The target is the specificity subunit S of a bacterial type I restriction-modification system.

Target sequence: MEWKVLGDEQFFEVANKDRKPVKSSLRVSGEMPYHGANNIQDHVEGYTHNGEFVLIAEDGSASLENYSIQYATGKFWANNHVHVVRGNDRVNTRFLHHYLTTVNFIPFLSGGGRAKLTKGKMIEITIPIPCPNNPEKLAGNSSRNCPHTRHLH

Starting minibinder sequence: QKLTKDQKFFQKLYDAMEEFDEKHPGATEEEQVEFVRKFGGKEAKDPKFAKLFVVAVRFFFGIP

Backbone model:
């Protein structure tokens, strides 16, 4: 099993750059989910992201012990209260979501528990890349990333 | 890279579950969850964690 940081572009994508804060007075009602820190808060016209992503609360998580992690697919709107991440071709994004729900986020929070996960701390979170000792268990995309299965030239 | 306490626990649990699956081919999701709960540690005793861990591992390997 290898451990890779969320900031490693060989395994993950951080799509924070596409986030767009919108004042509530400027929001136009529509069909696309608008994600707050903890949940879908509204539906709006337009979207910031399209695809399979995990949304990690940057600030305003309702619980520090049960940290807010959302799973989003299709077209949705993300503001600047969530980090937007996914696995690339080498990492299953649903696995990433499930794993992150098991993480104790308290050590990564800024200000001695002020409940802010900065991007700099978020990208330091390490994700396991499972590498079973039995090759028969290597299904899907994980086998290509396992050190025991790397081909020697 | 030095692993944290939580990462060492996750590694040990994953390695133990891999050994369990080798000895029990065709183990059901419920049997794997029970194994995780019996493995110990405060995190593994939580039924929510045990279920999430097993689901995450099964998704990674493409097990329905």
């Amino acid at each position: 099993m290898e451990w890779k940081v969320l900031g490693d572009e060989q395994f993950f994508e951080v799509a924070n750059k596409d986030r767009k804060p919108v004042k509530s007075s400027l929001r136009v009602s529509g069909e696309m989910p608008y994600h707050g820190a903890n949940n879908i808060q509204d539906h709006v016209e337009g979207y910031t992201h399209n695809g399979e992503f995990v949304l990690i609360a940057e600030d305003g998580s309702a619980s520090l012990e049960n940290y807010s992690i959302q799973y989003a697919t299709g077209k949705f709107w993300a503001n600047n209260h969530v980090h937007v991440v996914r696995g690339n071709d080498r990492v299953n994004t649903r696995f990433l979501h499930h794993y992150l729900t098991t993480v104790n986020f308290i050590p990564f929070l800024s200000g001695g528990g002020r409940a802010k996960l900065t991007k700099g701390k978020m990208i330091e979170i390490t994700i396991p890349i499972p590498c079973p000792n039995n090759p028969e268990k290597l299904a899907g995309n994980s086998s290509r990333n396992c050190p025991h299965t790397r081909h020697l030239h | 890279q030095k692993l944290t306490k939580d990462q060492k626990f996750f590694q040990k649990l994953y390695d133990a579950m891999e050994e369990f699956d080798e000895k029990h081919p065709g183990a059901t999701e419920e049997e794997q969850v029970e194994f995780v709960r019996k493995f110990g540690g405060k995190e593994a005793k939580d039924p929510k964690f045990a279920k999430l861990f097993v689901v995450a591992v099964r998704f990674f390997f493409g097990i329905p």

Every structure here, and every gain or loss in binding, is a computed prediction that no measurement has confirmed.

We begin with Asp6Asn, in the binder's first helix, and the substitution is predicted to be helpful. The starting binder cannot be placed on the target with confidence, whereas this one can, with Asn6 just grazing the target's Thr102. So light a contact explains little, although removing a negative charge while keeping the side chain's shape may play a part. This design becomes the running best.

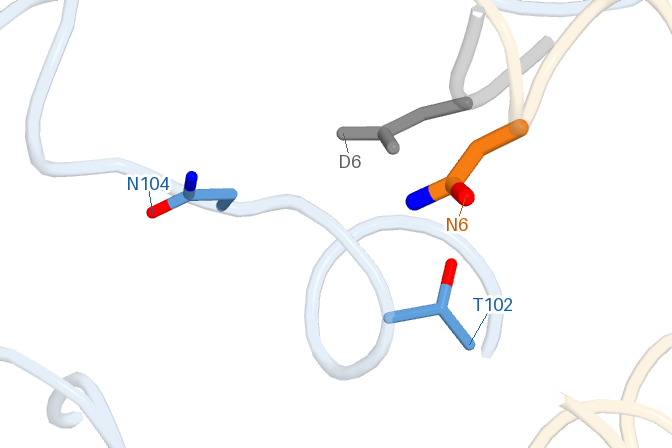
Asp6Asn is shown with target Thr102 and Asn104, with the old side chain in gray, the new one in orange and the target's residues in blue. The close-ups each come from a single predicted structure, whose polar contacts are dashed; a bond that most other predictions lack is treated as absent in the text.

The next design pairs Gln7Ala in the first helix with Leu52Lys in the third, and it is more likely to bind, by the model. Ala7 stays against the target's Trp3 but gives up glutamine's hydrogen bond to Thr126. Where Leu52 rests on the target's Thr102, the longer lysine lies along Thr101 and hydrogen bonds to Asn66.

The binder also resettles. Its Asn6 bonds to the backbone of target Asn104, its Phe49 meets Thr102 and its Ala56 meets His98, while its Phe10 leaves Phe95 and Pro128. This comparison cannot divide the credit between the two substitutions, and both are carried forward.

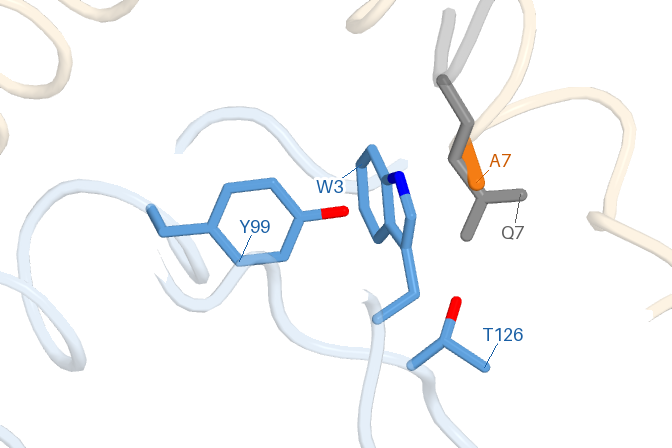
Gln7Ala is shown with target Trp3, Tyr99 and Thr126.

Now take Gln1Ile, at the binder's tip, together with Asn6Asp. The pair is predicted to be harmless, with no gain either. Gln1 touches the target's Trp3 and hydrogen bonds to its backbone; isoleucine cannot make that bond, but spreads over Trp3, Lys4 and Val5. Asn6 bonds to the target's Tyr99 and the backbone of Asn104 and leans on Val103, whereas Asp6 bonds only to Asn104. The binder moves, bringing its Leu3 against target Thr126. Gains and losses may cancel, and neither substitution is kept.

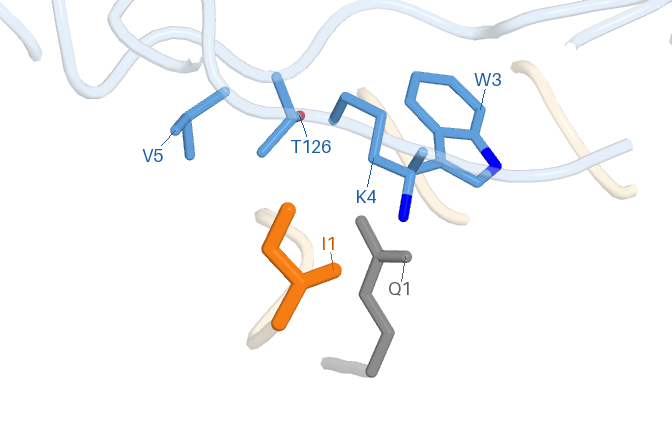
Gln1Ile appears with target Trp3, Lys4, Val5 and Thr126.

With Asp21Met, farther along the first helix, the design is about as likely to bind as the running best, by the model. Neither side chain holds a lasting contact with the target in this comparison, which may be why exchanging a charge for a greasy chain matters so little. The binder's Phe60 slips off target Pro128 and Ile129 at no evident cost. Asp21 stays.

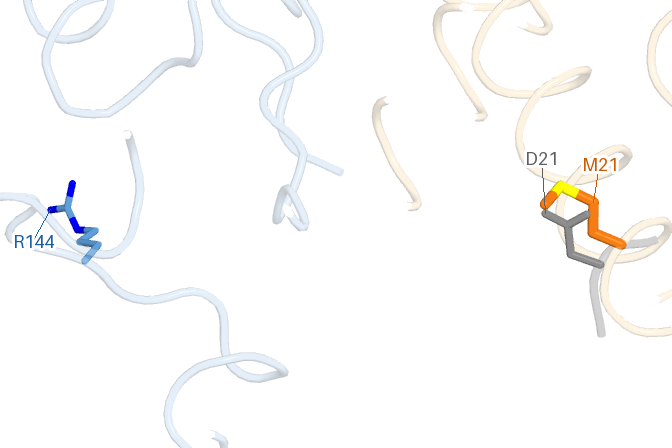
Asp21Met is drawn with target Arg144.

Phe49Asn and Ala56Leu, both in the third helix, are together predicted to be harmful. Phe49 covers the target's Thr102, and the small, polar asparagine finds no regular partner. Leu56 reaches beyond alanine's contact with target His98 to Phe95, Tyr99 and Thr102. Elsewhere, the binder's Phe10 gains Pro128 and its Phe53 gains Thr102, but its Asn6 loses the bond to the Asn104 backbone. The cost could come from the missing ring, from crowding at position 56, or from both, and the pair is dropped.

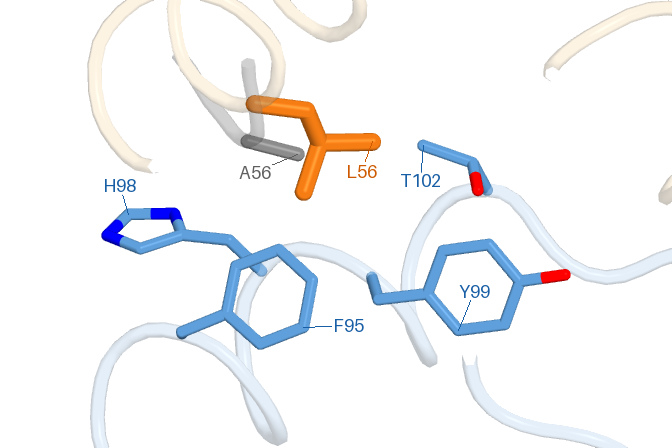
Ala56Leu is shown among target Phe95, His98, Tyr99 and Thr102.

Back in the first helix, Tyr14Lys makes the design far less likely to bind, by the model. Tyr14 lies against the target's Met1, and with lysine there the binder has no reliable placement at all. An aromatic face is a good partner for methionine's sulfur-containing chain, and a flexible, charged side chain is probably a poor replacement. The running best keeps its tyrosine.

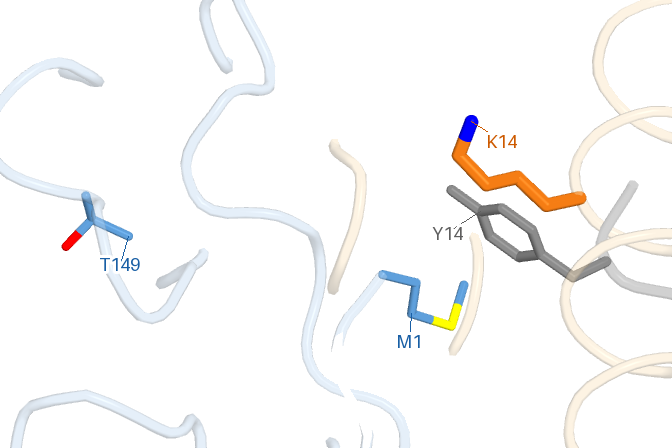
Tyr14Lys appears with target Met1 and Thr149.

One turn along that helix, Glu18Met is predicted to be harmless. Glu18 touches the target's Arg150, while methionine makes no persistent contact, and the binder's Phe60 also comes away from target Met1. Those contacts seem dispensable in this setting. With nothing gained, the running best is unchanged.

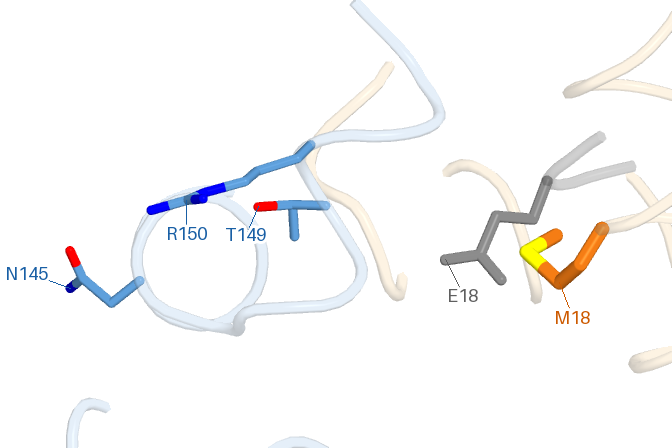
Glu18Met is drawn with target Asn145, Thr149 and Arg150.

Ala56Trp, made alone in the third helix, is predicted to be harmful. The large ring keeps alanine's contact with target His98 and adds Tyr99, and the binder's Lys52 gains a hydrogen bond to the backbone of Thr101. But look at the neighbours: binder Val55 loses His98, and binder Phe60 loses Met1 and Pro128. The likely reading is that a small residue at 56 lets the rest of the helix lie close, which also fits the design containing Leu56. Alanine remains.

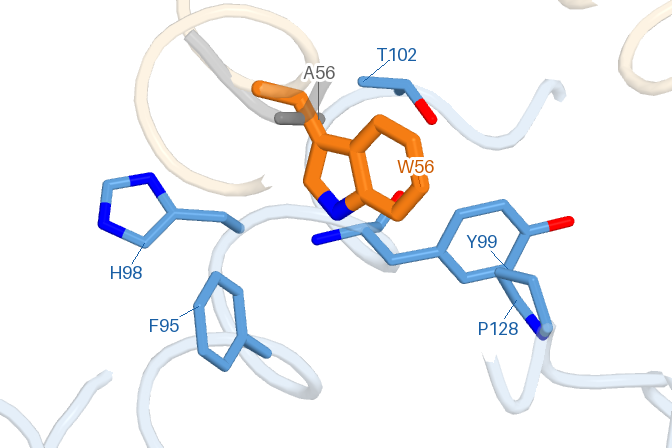
Ala56Trp is shown among target Phe95, His98, Tyr99, Thr102 and Pro128.

A design with Gln11Val, in the first helix, is less likely to bind, by the model. Gln11 rests against the target's Met1 and hydrogen bonds to Trp3. Valine is shorter, has no polar group for that bond and is less comfortable in a helix. Any of these could matter, but the modelled complex is too uncertain to show what valine does. Gln11 is retained.

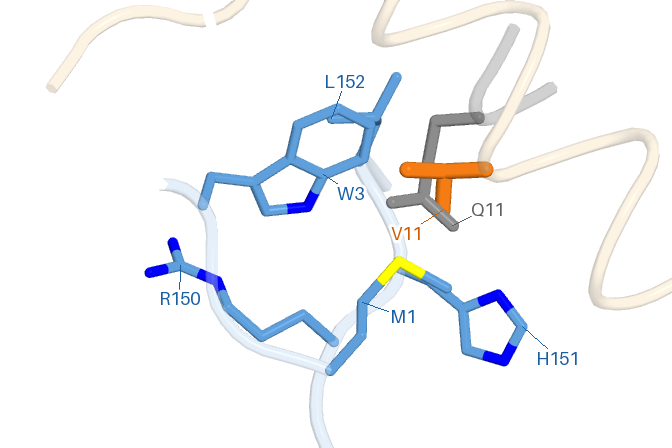
Gln11Val appears with target Met1, Trp3, Arg150, His151 and Leu152.

Near the end of the third helix comes Phe61Trp, which is predicted to be very helpful. Phenylalanine only skims the target's Asn141, Ser143, Arg144 and Asn145, and tryptophan only skims Ser143, so the contacts do not explain a gain this large. A broader ring with a polar NH might suit this polar edge of the site, though that is conjecture. Trp61 joins the running best.

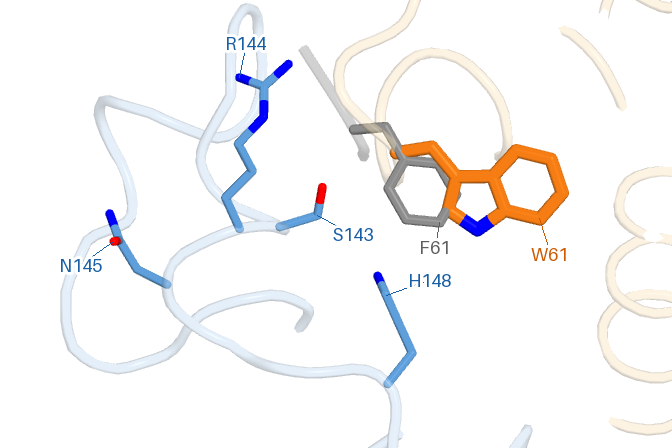
Phe61Trp is drawn with target Ser143, Arg144, Asn145 and His148.

In the same helix, Phe59Arg is predicted to be harmful. Phe59 nestles among the target's Asn92, Arg94, Phe95 and His98. Arginine still reaches Arg94, Phe95 and His98, but it loses Asn92 and brings its own positive charge close to that of Arg94. A neutral ring can lie against both arginine and aromatic neighbours without that repulsion, which plausibly accounts for the difference. Phe59 stays.

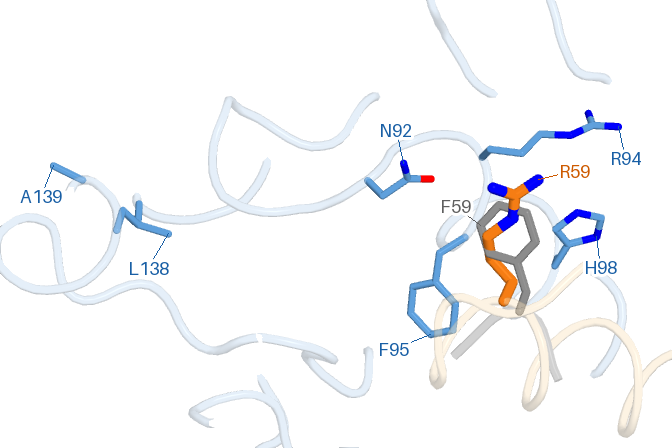
Phe59Arg is shown with target Asn92, Arg94, Phe95, His98, Leu138 and Ala139.

Combining Ala56Lys with Phe59Leu gives a design that is much less likely to bind, by the model. No dependable arrangement of the complex emerges, so we can reason only from the old contacts. A long, charged chain replaces the methyl group facing target His98, and a smaller, branched chain replaces the ring that spans Asn92, Arg94, Phe95 and His98. Either could unseat the third helix, and neither is carried forward.

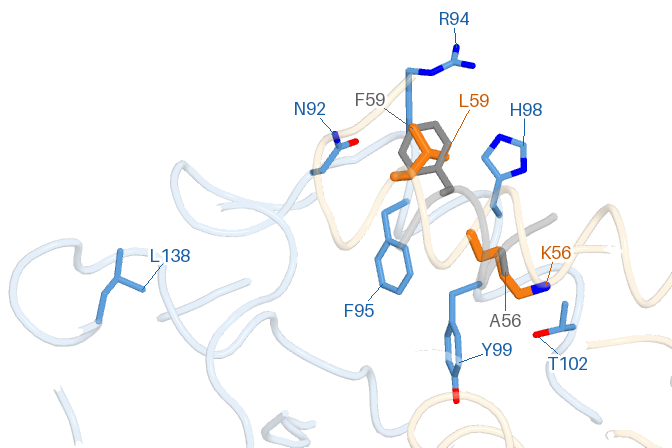
Phe59Leu and Ala56Lys appear with target Asn92, Arg94, Phe95, His98, Tyr99, Thr102 and Leu138.

Ala7Gln restores a starting residue in the first helix, and it is predicted to be very harmful. Glutamine keeps the contact with target Trp3 and regains its hydrogen bond to Thr126, while the binder moves and its Phe10 meets Pro128. So an added hydrogen bond can accompany a much poorer prediction, perhaps because the longer side chain forces a less favourable seating beside Trp3. Ala7 is kept, and now we have evidence for its value apart from Lys52.

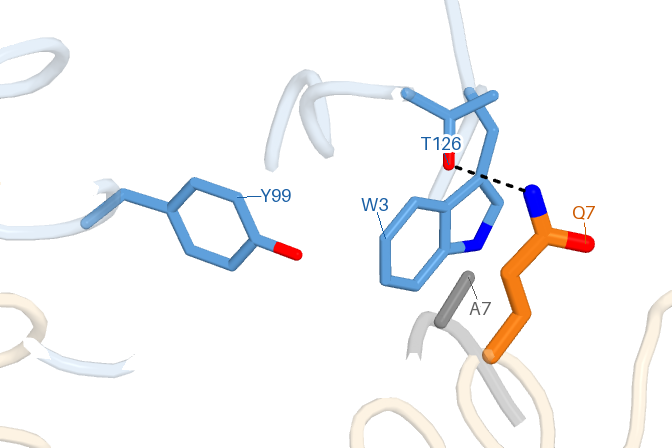
Ala7Gln is drawn with target Trp3, Tyr99 and Thr126.

At the end of the third helix, Gly62Asn makes the design more likely to bind, by the model. Glycine brushes the target's Gly140, and asparagine has no consistent partner, so the benefit appears to be indirect. As the binder repositions, the backbone of its Phe60 hydrogen bonds to target Ser143, and its Ile63 settles against Asn92 and Phe95. Asparagine often suits the turn where a helix ends, and it may help arrange the binder's tail. This is the new running best.

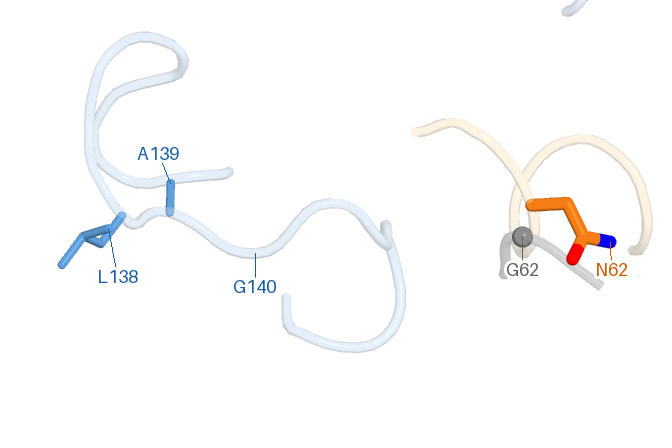
Gly62Asn is shown with target Leu138, Ala139 and Gly140.

Val55Asp, in the middle of that helix, is predicted to be strongly harmful. Valine sits against the ring of the target's His98, which aspartate hardly reaches. The binder is displaced, with its Gln11 losing Met1 and its Phe60 losing both Ile129 and the backbone bond to Ser143. A carboxylate is costly to shield from water, and it probably cannot provide the nonpolar support that valine does. Val55 remains.

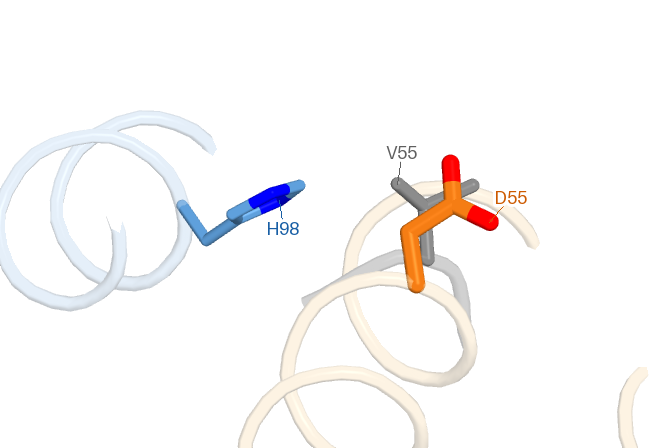
Val55Asp appears with target His98.

Gly41Leu and Lys45Asp both fall in the loop before the third helix, and together they leave the design far less likely to bind, by the model. Neither position engages the target consistently, before or after. Yet the binder sits differently: its Asp21 loses a salt bridge that the running best now makes to target Arg144, and its Phe59 leaves Asn92. Its Phe60 gains Pro128 but loses the bond to Ser143. Losing glycine's flexibility or reversing the charge may alter how the loop positions the helices. The loop stays as it was.

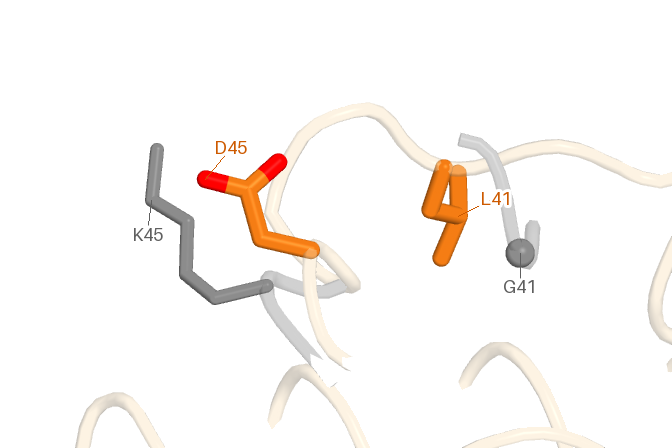
Lys45Asp and Gly41Leu are shown with the old binder overlaid on the new pose, and no target residue is near enough to draw.

Ala7Gln now comes up in the binder that carries Asn62, and the substitution is again predicted to be very harmful. As before, glutamine touches target Trp3 and bonds to Thr126, and the binder moves so that its Phe10 meets Pro128. This time its Gln11 also loses the hydrogen bond to Trp3, and its Phe60 loses Met1 and Ile129. Extra length at position 7 thus seems to disturb both contacting helices. Alanine stays.

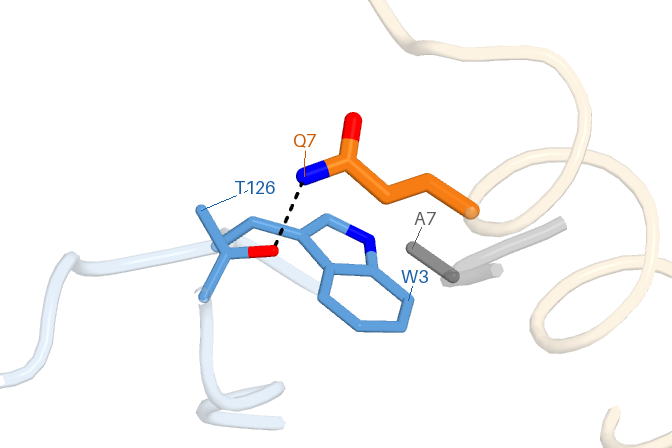
Ala7Gln is shown with target Trp3 and Thr126.

With Leu3Glu, at the start of the first helix, the design is less likely to bind, by the model. Leucine lies against the target's Trp3. Glutamate leaves that ring for Phe108, Ile125 and Thr126, bonding to both the backbone and the side chain of Thr126. In the altered complex, binder Glu22 forms a salt bridge with Arg150 and binder Trp61 meets His151. However, binder Asp21 loses Arg144, and binder Phe60 loses its hold on Ser143. The new contacts apparently fail to repay the lost ones, and Leu3 is kept.

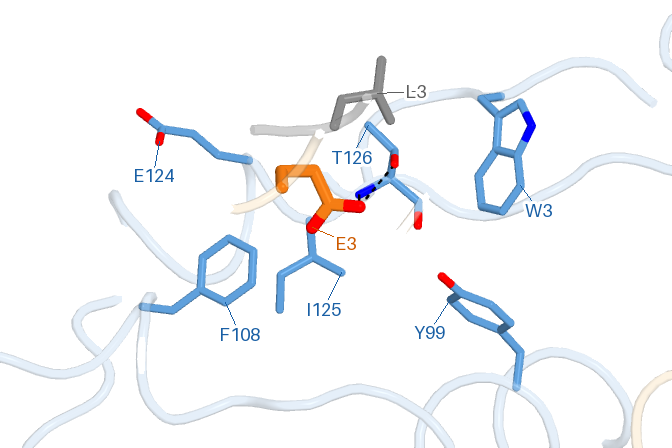
Leu3Glu is drawn with target Trp3, Tyr99, Phe108, Glu124, Ile125 and Thr126.

Another design joins Gly41Leu in the loop to Phe59Ala in the third helix, a combination predicted to be highly harmful. Position 41 still has no regular target partner. Ala59 reaches only the target's Phe95, giving up Asn92, Arg94 and His98. The binder slides, gaining a salt bridge from its Glu18 to Arg150, a hydrogen bond from its Asp21 to His151 and a contact from its Phe60 to Pro128. It loses the links to target Arg144 from Asp21 and to target Ser143 from Phe60. The missing ring is a plausible cause, but both designs containing Leu41 fare badly, so we cannot assign the blame. Neither substitution is adopted.

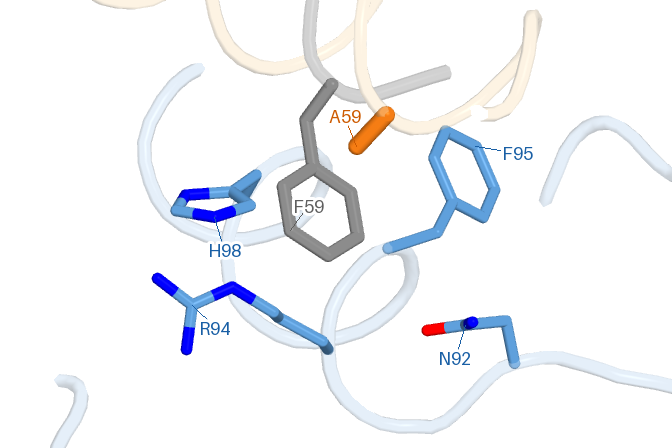
Phe59Ala appears with target Asn92, Arg94, Phe95 and His98.

The best design overall carries Asp6Asn, Gln7Ala, Leu52Lys, Phe61Trp and Gly62Asn. By the model it is far more likely to bind than the starting binder, and its interface is predicted with confidence.

Its sequence is: QKLTKNAKFFQKLYDAMEEFDEKHPGATEEEQVEFVRKFGGKEAKDPKFAKKFVVAVRFFWNIP

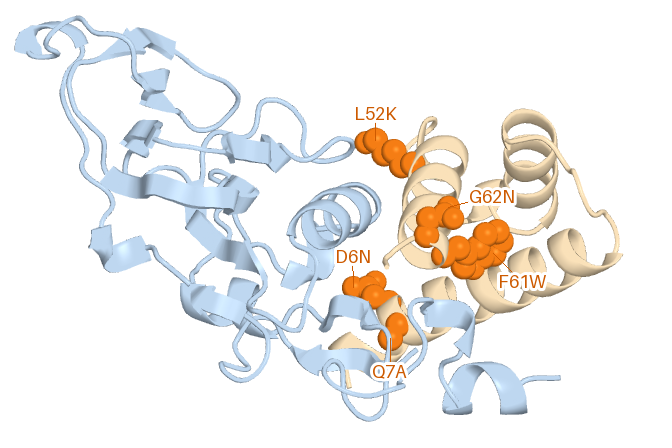
The whole final complex has the target in pale blue and the binder in pale orange, with the side chains that differ from the start as orange spheres.

So what does this target want from a binder? Along the binder's first helix, the predictions favor a largely nonpolar surface around the target's Met1 and Trp3. Binder Leu3 and a small Ala7 lie against Trp3, the ring of Tyr14 covers Met1, and Gln11 touches Met1 while hydrogen bonding to Trp3. Single substitutions at each of these positions are predicted to be harmful. Binder Phe10 spans both target residues and Tyr99, though it is never varied.

Along the third helix, the predictions favor a nonpolar Val55 and a small Ala56 against target His98, and a neutral, aromatic Phe59 among target Asn92, Arg94, Phe95 and His98. They also favor tryptophan at 61, which rests on target Arg144 in the final complex, and asparagine at 62, which seems to help seat its neighbours. Of those, Phe60 contacts the target's Met1, Phe95, Ile129, Pro130 and Ser143, and Ile63 contacts Asn92 and Phe95. The interface is completed by binder Phe49 on Thr102, binder Lys52 at Asn66 and Thr101, and binder Asp21 paired with Arg144, although their separate contributions are less certain.

The predictions argue against extra bulk at binder positions 7 and 56, against charges in place of the nonpolar or aromatic side chains at 3, 14, 55 and 59, and for leaving the loop at 41 and 45 alone. Above all, they favor keeping both helices seated together, even when a substitution offers a new hydrogen bond or a wider contact of its own.